A nanobody against Darcynin, swap by swap

A glutamine in one helix of Darcynin, a protein from Mesoterricola, sat at the centre of a cluster of hydrogen bonds with the starting nanobody. The structures described here were modelled, and every effect on binding came from a calculation rather than a measurement.

The target sequence, possibly a single domain, was: MKYMVVMTMKFSSAWLAMPREQRNRFNETRLGPILGRYQERVRLRFFDAEAFRADVSDFVLFEFEDPKDYYFLMEELRDTELFTQDWITVKDLFLGIEGGYREFEKEMQHE

The starting nanobody was: QVQLQESGGGLVQAGGSLRLSCAASGSISSNNSMGWYRQAPGKQRELLASINSLGETDYADSVKDRFTISRDNAKNTVYLQINSLKPEDTAVYYCNSLYVLDHISIESYWGQGTQVTVSS

Predicted complex (target, then binder):
């Protein structure tokens, strides 16, 4: 069964004001190892949203088959400065199951 | 775009060693991380080792004492030295280039893989 989480977020002015070299170092040395470790278990897709909503800069789709993989990824991310220094703010977070009703109907038609 | 080509795989006896190479071409970011993954039949692809643009390395616990990643920036090539090989190391080994953009966006590119087979 395949799951999708949608996370909408806003990058803070503290992050945006940080020198690009410092942001690049954080991305490479803190986020890189985490995202690389999970990239085969949780597929991420990133979307720029600033042109469409004032209070959301980006949203991310997390696609996974095992909720444990998503949860562990989020725990590692929450331990980074993205969250501990409020460099991003999560606006909305919601979960869906791809084809959940279709699977229910298939099972109800047996027996 | 980034293109990756692995080489150096083959058949080797248990206890032996191989050196895998991954040649990178195309538009390579100066802030990319390079990594080696493997996939045994019926299993998910797993990260073995990574090396960032600063030369900092990270290893999976299962291979920490036996595998060494290195990179030669002049040749745009990353290497994986794999020593003390066991039959359990039999897998297709993949090279990956990972670049984390601002706003936590990812660019990830994969090679075609190179087979490593360890016989007892």
């Amino acid at each position: 069964m395949k799951y999708m989480v949608v996370m909408t977020m806003k990058f803070s002015s503290a992050w945006l004001a940080m020198p690009r070299e410092q942001r690049n170092r954080f991305n490479e040395t803190r986020l890189g190892p985490i995202l690389g470790r999970y990239q085969e278990r949780v597929r991420l897709r990133f979307f720029d949203a600033e042109a469409f909503r004032a209070d959301v800069s980006d949203f991310v789709l997390f696609e996974f088959e095992d909720p444990k993989d998503y949860y562990f990824l989020m725990e590692e991310l929450r331990d980074t400065e993205l969250f501990t220094q409020d460099w991003i703010t999560v606006k909305d977070l919601f979960l869906g199951i791809e084809g959940g009703y279709r699977e229910f109907e298939k099972e109800m038609q047996h027996e | 775009q980034v293109q990756l080509q692995e080489s150096g795989g083959g058949l080797v006896q248990a206890g032996g060693s191989l050196r895998l190479s991954c040649a990178a071409s195309g538009s390579i970011s100066s802030n990319n991380s390079m990594g080696w993954y493997r996939q045994a039949p019926g299993k998910q692809r797993e990260l073995l080792a990574s090396i960032n643009s600063l030369g900092e390395t990270d290893y999976a616990d299962s291979v920490k004492d036996r595998f060494t990643i290195s990179r030669d920036n002049a040749k745009n090539t990353v290497y994986l030295q794999i020593n003390s090989l066991k039959p359990e190391d039999t897998a297709v080994y993949y090279c990956n280039s990972l670049y984390v953009l601002d706003h936590i966006s990812i660019e990830s590119y994969w090679g075609q893989g190179t087979q490593v087979t360890v016989s007892s």

Numbering ran sequentially along each chain, not by an antibody scheme. The glutamine was the target's Gln39, and it hydrogen-bonded to the binder's Tyr37, Asn96 and Ser108. The binder's CDR2 met the target's Glu28, while CDR3 reached the target's Arg23 and a hydrophobic patch including Phe11, Leu31, Leu35, Phe46 and Leu82. Every swap was made in the binder, and each mutant was compared with the working design, the best one so far.

The first mutant combined Leu98→Arg and Ser108→Asn in CDR3, and predicted affinity fell sharply. Leu98 had rested on the target's Gly32, and Ser108 had bonded to its Gln39. A long, charged arginine may have fitted poorly against the helix, but no reliable complex emerged, and neither swap could be blamed individually.

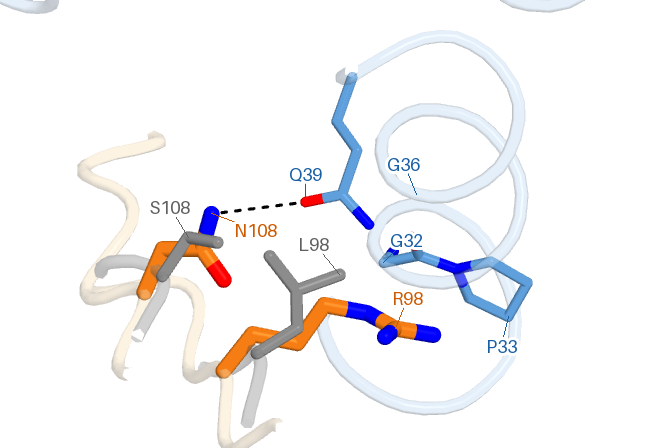
Leu98→Arg and Ser108→Asn are shown near the target's Gly32 and Gln39, with old side chains gray, new ones orange and target residues blue. These views use one predicted model apiece and draw its polar contacts as dashes; the discussion ignores those that don't recur across predictions.

Asp102→Pro was predicted to diminish binding. The aspartate had formed a salt bridge with the target's Arg23 and a hydrogen bond with its Asn27, whereas proline only grazed the surface. The binder's neighbouring His103 also lost its bond to the target's Asp58. Both the missing charge and a stiffer backbone could have contributed.

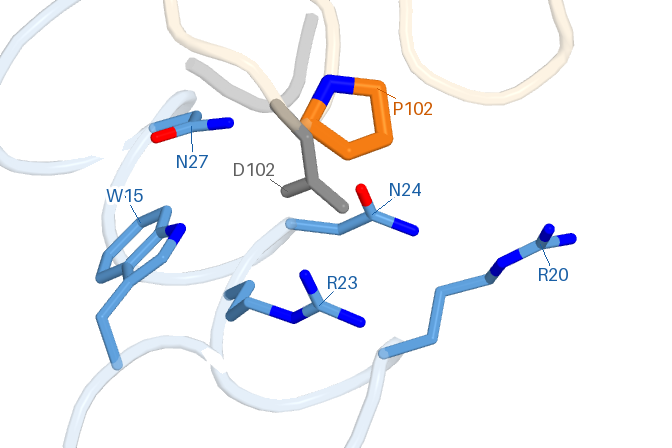
Asp102→Pro is shown with the target's Trp15, Arg20, Arg23 and Asn27.

Leu98→Gly with Ile106→Leu was predicted to be severely damaging. Ile106 had lain against the target's Leu35 and Phe46, so the pair reshaped one hydrophobic contact while removing the side chain over the target's Gly32. The model could not place this mutant with confidence.

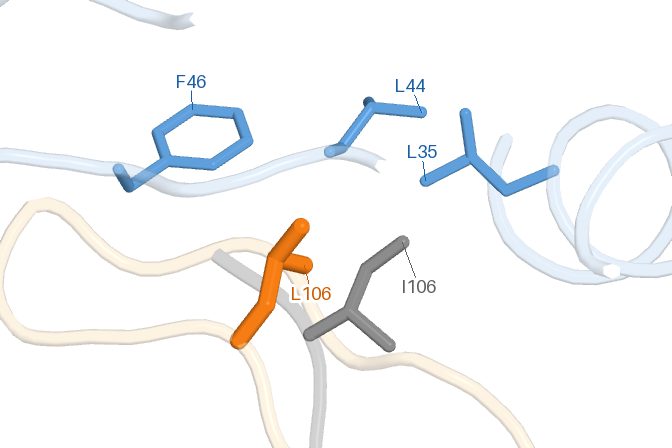
Ile106→Leu is shown with the target's Leu35, Leu44 and Phe46.

With Leu54→Val, Asp102→Glu and Ser105→Pro, predicted binding was much weaker. Leu54, in CDR2, had hardly reached the target, while Ser105 had touched its Phe46. Glutamate preserved the charge at 102, and proline may have distorted CDR3, but without a dependable pose this remained a guess.

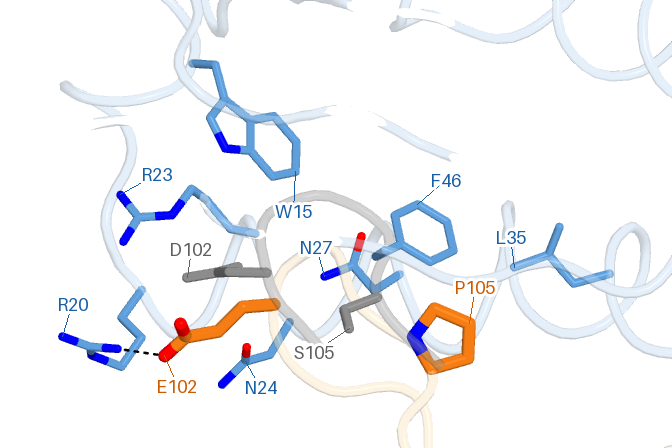
Asp102→Glu and Ser105→Pro are shown with the target's Arg23, Asn27 and Phe46.

Next came Asn31→Arg, Asp102→Glu and Ser105→Leu, and predicted affinity fell. In CDR1, arginine turned a marginal contact into a salt bridge with the target's Glu28. Glu102 paired with the target's Arg20 and Arg23 but lacked aspartate's bond to Asn27, and Leu105 stayed on the target's Phe46. Extra salt bridges evidently did not guarantee a better design.

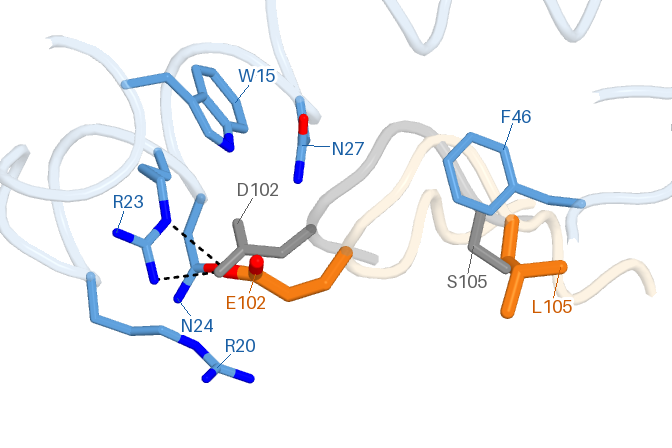
Asp102→Glu and Ser105→Leu are shown with the target's Arg20, Arg23, Asn27 and Phe46.

Glu56→Gln together with Asn96→Gln was predicted to diminish binding greatly, and gave no trustworthy pose. Glu56 had only brushed the target's Thr29, but Asn96 had bonded to its Gln39. An extra methylene may have pushed the amide out of position, although that swap was never tested alone.

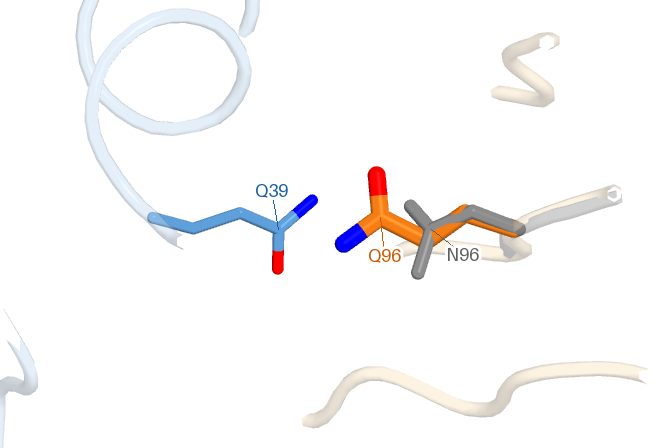
Asn96→Gln is shown by the target's Gln39, with the mutant laid onto the earlier design's pose.

Ser53→Ala, in CDR2, made predicted binding weaker. Serine had hydrogen-bonded to the target's Glu28, including through the backbone. Alanine kept neither bond, and the binder's Asn52 also slipped off that glutamate. New packing by the binder's Leu54 and Leu98 did not compensate, suggesting that the hydroxyl helped anchor this loop.

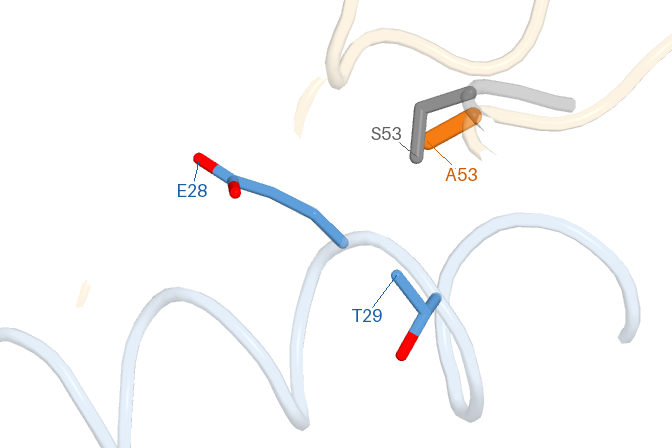
Ser53→Ala is shown by the target's Glu28 and Thr29, with the old binder laid onto the new pose.

For Ser108→Arg, predicted affinity dropped steeply. The small serine had bonded to the target's Gln39, and with arginine there was no credible docked structure. The target's nearby Glu40 might have seemed a natural partner, but the crowded surroundings of Gln39 probably left too little room.

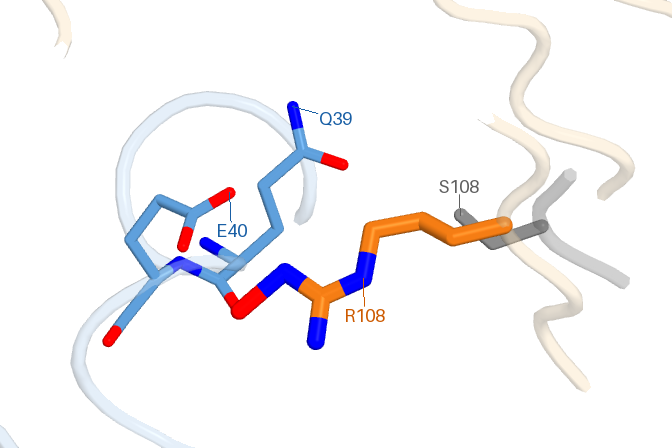
Ser108→Arg is shown with the target's Gln39 and Glu40.

Asp102→Tyr and Ile104→Tyr were together predicted to be highly damaging. Tyr102 lay against the target's Arg23 without the former salt bridge or the bond to Asn27. Ile104 had nestled among the target's Met9, Phe11, Phe46 and Leu82, whereas Tyr104 found no stable contact, perhaps because its ring was too bulky.

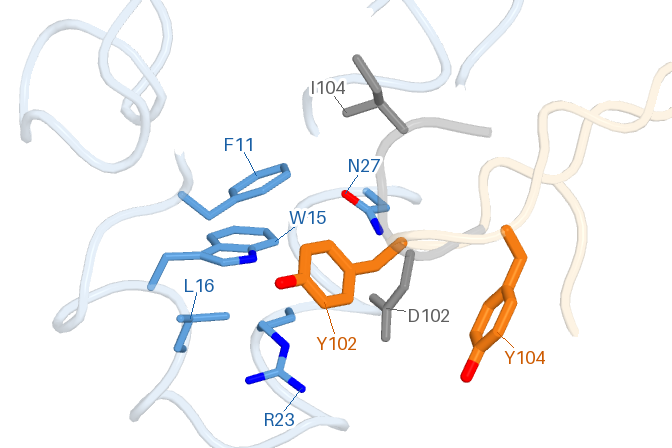
Asp102→Tyr and Ile104→Tyr are shown near the target's Phe11, Trp15 and Arg23, with the old binder laid onto the new pose.

Asn31→His with Ile106→Val was predicted to boost binding. Where asparagine had scarcely touched, histidine hydrogen-bonded to the target's Glu21 and Glu28 and packed against its Asn24. The smaller Val106 kept the target's Phe46 but let go of Leu35. Histidine's polar ring seemed the likelier source of the gain, though the swaps were not separated. Both entered the working design, the first changes to be kept.

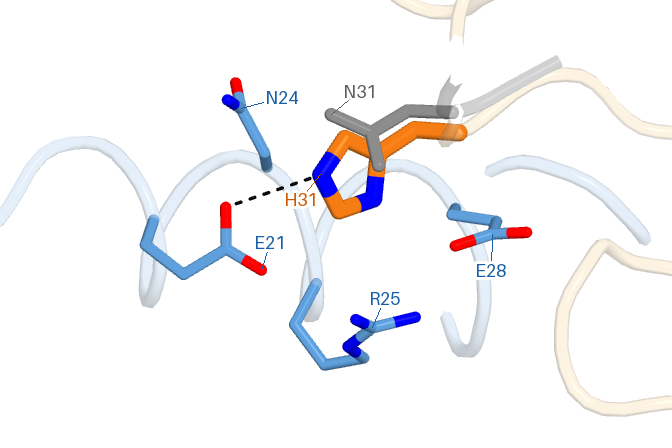
Asn31→His is shown with the target's Glu21, Asn24, Arg25 and Glu28.

After Ile104→Ser and Ser105→His, predicted binding was far weaker. In the working design, Ile104 had touched the target's Phe11, Trp15, Leu31 and Leu82, and serine gave up nearly all that packing. His105 stayed on the target's Phe46 and added a bond to its Asp48, but the binder's His31 lost its hydrogen bonds. Leaving the hydrophobic patch unfilled was a plausible cost.

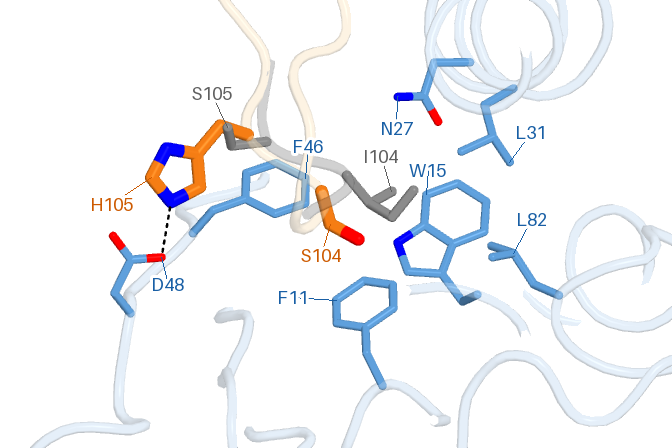
Ile104→Ser and Ser105→His are shown with the target's Phe11, Trp15, Phe46, Asp48 and Leu82.

Glu56→Pro, Leu101→Ile and Ser105→Asn brought a large fall in predicted affinity. Leu101 had made a backbone hydrogen bond to the target's Asn27, but neither Ile101 nor Pro56 held a lasting contact. Asn105 remained on the target's Phe46. The binder's His103 and Ile104 both lost contacts, suggesting that the tip of CDR3 had shifted.

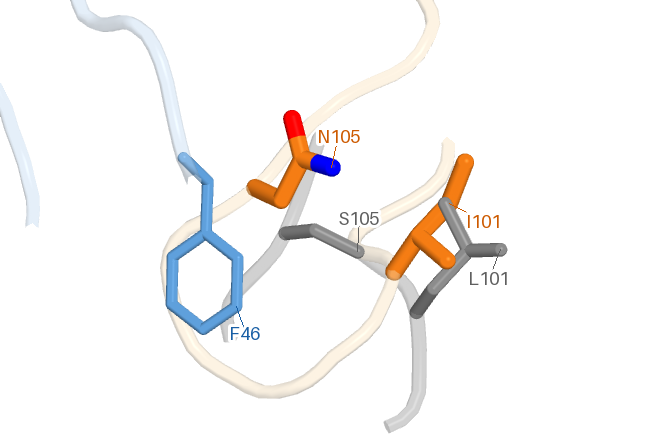
Leu101→Ile and Ser105→Asn are shown with the target's Phe46.

Tyr99→Gly plus Ser105→Val was predicted to be damaging. Neither residue at 99 engaged the target consistently, and valine made less contact with the target's Phe46 than serine had. Glycine might have loosened the loop, but the two effects could not be disentangled.

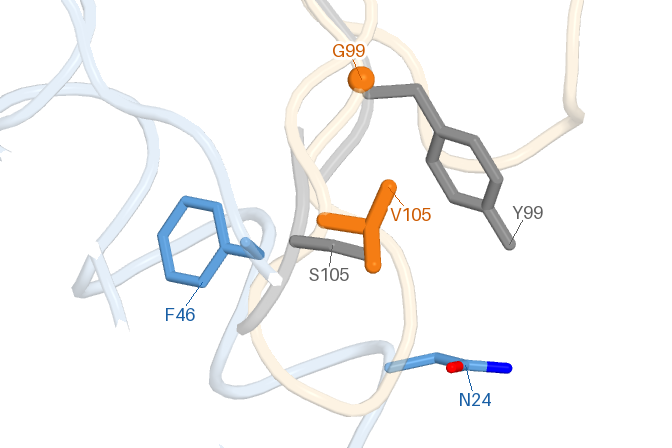
Tyr99→Gly and Ser105→Val are shown with the target's Asn24 and Phe46.

Ser105→Glu was predicted to be advantageous. Like serine, glutamate lay against the target's Phe46, and it formed no salt bridge. Nearby, the binder's Asp102 regained its bond to the target's Asn27, Val106 moved from the target's Phe46 to Leu35, and Ile104 left the target's Phe11 and Leu31. The benefit may have come from this resettling of the loop. Glu105 was carried forward.

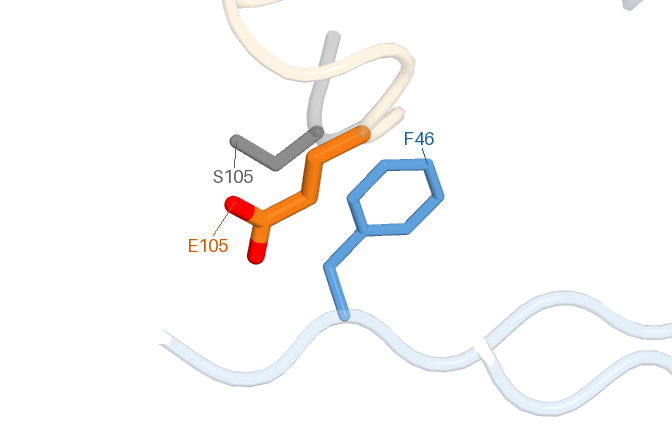
Ser105→Glu is shown with the target's Phe46.

Ile104→Glu made predicted affinity fall a long way. Isoleucine had by then been lying on the target's Leu35, Phe46 and Leu82, and glutamate sat instead against Phe11, Trp15 and Leu31. Placing a carboxylate among these mostly nonpolar groups probably stripped it of water without supplying a countercharge. The binder's Asp102 also lost its bond to the target's Asn27.

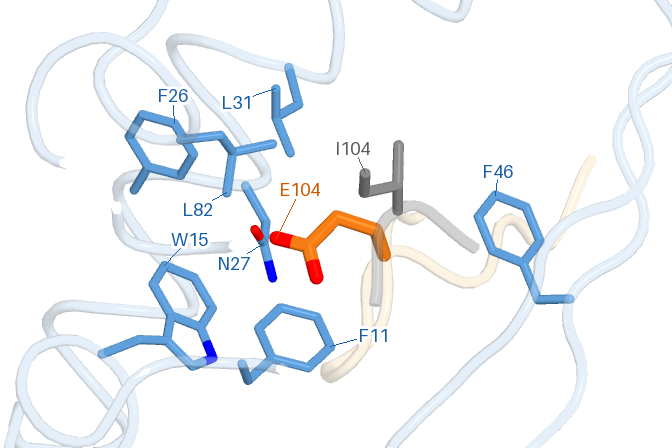
Ile104→Glu is shown with the target's Phe11, Trp15, Leu31, Phe46 and Leu82.

Ser33→Phe, His103→Glu and Glu105→Gly were predicted to diminish binding severely. Phe33, in CDR1, gained packing on the target's Gly32 and Pro33, while Gly105 all but left its Phe46. Glu103 traded histidine's bond to the target's Asp58 for one to Trp15, amid hydrophobic residues, and the binder's Asp102 lost its salt bridge to the target's Arg23. Repulsion from the target's Asp58 may have helped displace the loop.

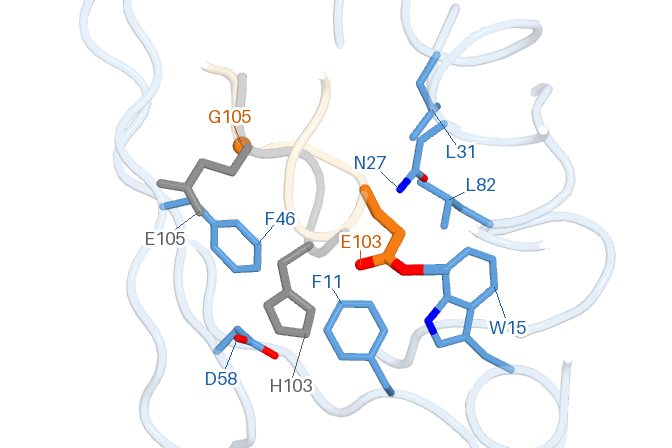
His103→Glu and Glu105→Gly are shown with the target's Phe11, Trp15, Phe46 and Asp58.

With Glu105→Val, predicted binding was weaker. Valine still touched the target's Phe46, and the binder's Ile104 picked up the target's Leu31, while the binder's His31 lost its packing on the target's Glu28. These shifts did not clearly explain the result, but a more hydrophobic side chain at 105 was no advantage here.

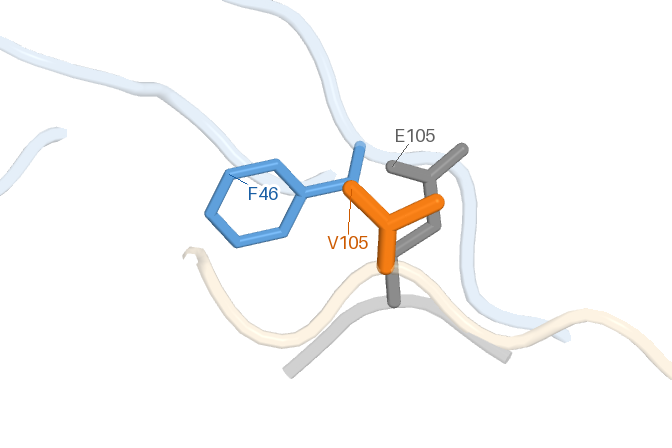
Glu105→Val is shown with the target's Phe46.

Asn32→Ala, Ser33→Leu and Ile104→Leu were combined, and predicted affinity rose. Ala32, like asparagine, only skimmed the target's Glu28. Leu33 reached the target's Gly32 and Pro33, which serine had not, and Leu104 held its Phe46 and Leu82. The binder's Leu98 took up the target's Leu35 as Leu104 and Val106 released it. Covering the helix with leucine plausibly helped, although no swap was isolated. All three were kept.

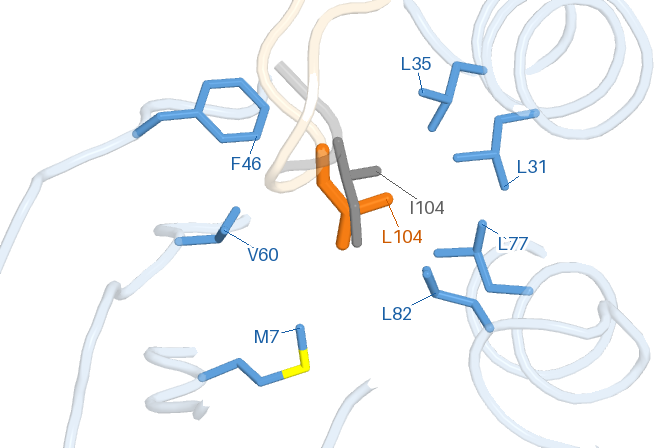
Ile104→Leu is shown with the target's Leu31, Leu35, Phe46 and Leu82.

That mutant was the best overall, with a confidently modelled interface and much stronger predicted binding than the start. It carried Asn31→His, Asn32→Ala, Ser33→Leu, Ile104→Leu, Ser105→Glu and Ile106→Val.

Its sequence was: QVQLQESGGGLVQAGGSLRLSCAASGSISSHALMGWYRQAPGKQRELLASINSLGETDYADSVKDRFTISRDNAKNTVYLQINSLKPEDTAVYYCNSLYVLDHLEVESYWGQGTQVTVSS

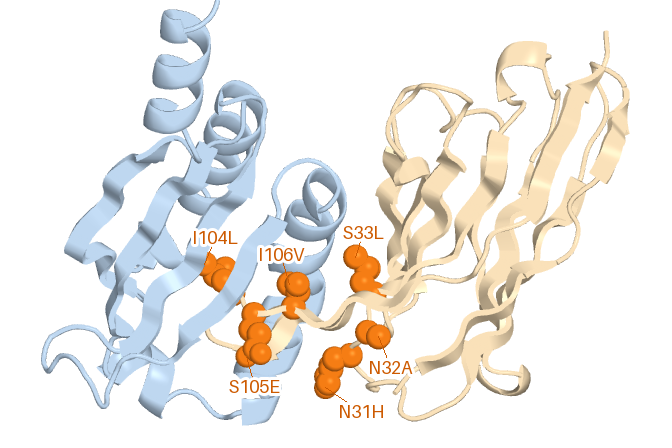
The final complex is shown with the target pale blue, the binder pale orange and side chains that differ from the start as orange spheres.

Overall, the predictions favored compact polar partners for the target's Gln39, namely the binder's Asn96 and Ser108 alongside Tyr37. The framework's Arg45 and the binder's Asp58 supplied salt bridges to the target's Glu40 and Arg37, though neither was varied. The target's Glu28 was well served by hydrogen bonds from the binder's Ser53 and His31. At the CDR3 tip, the best designs kept Asp102 facing the target's Arg23 and Asn27, and His103 facing the target's Asp58.

For the nonpolar surfaces, the predictions favored medium-sized aliphatic side chains: leucine or isoleucine at binder position 104 for the target's Phe46 and Leu82, and leucines at 33 and 98 along the helix from Gly32 to Leu35, with Val100 and Val106 alongside. At 105, glutamate did better than serine or valine. The clearest things to avoid were arginine at 108, a negative charge at 104, proline at 102 and loss of the hydroxyl at 53. Serine or tyrosine at 104 and a longer amide at 96 also looked unfavorable, though only in combination with other swaps.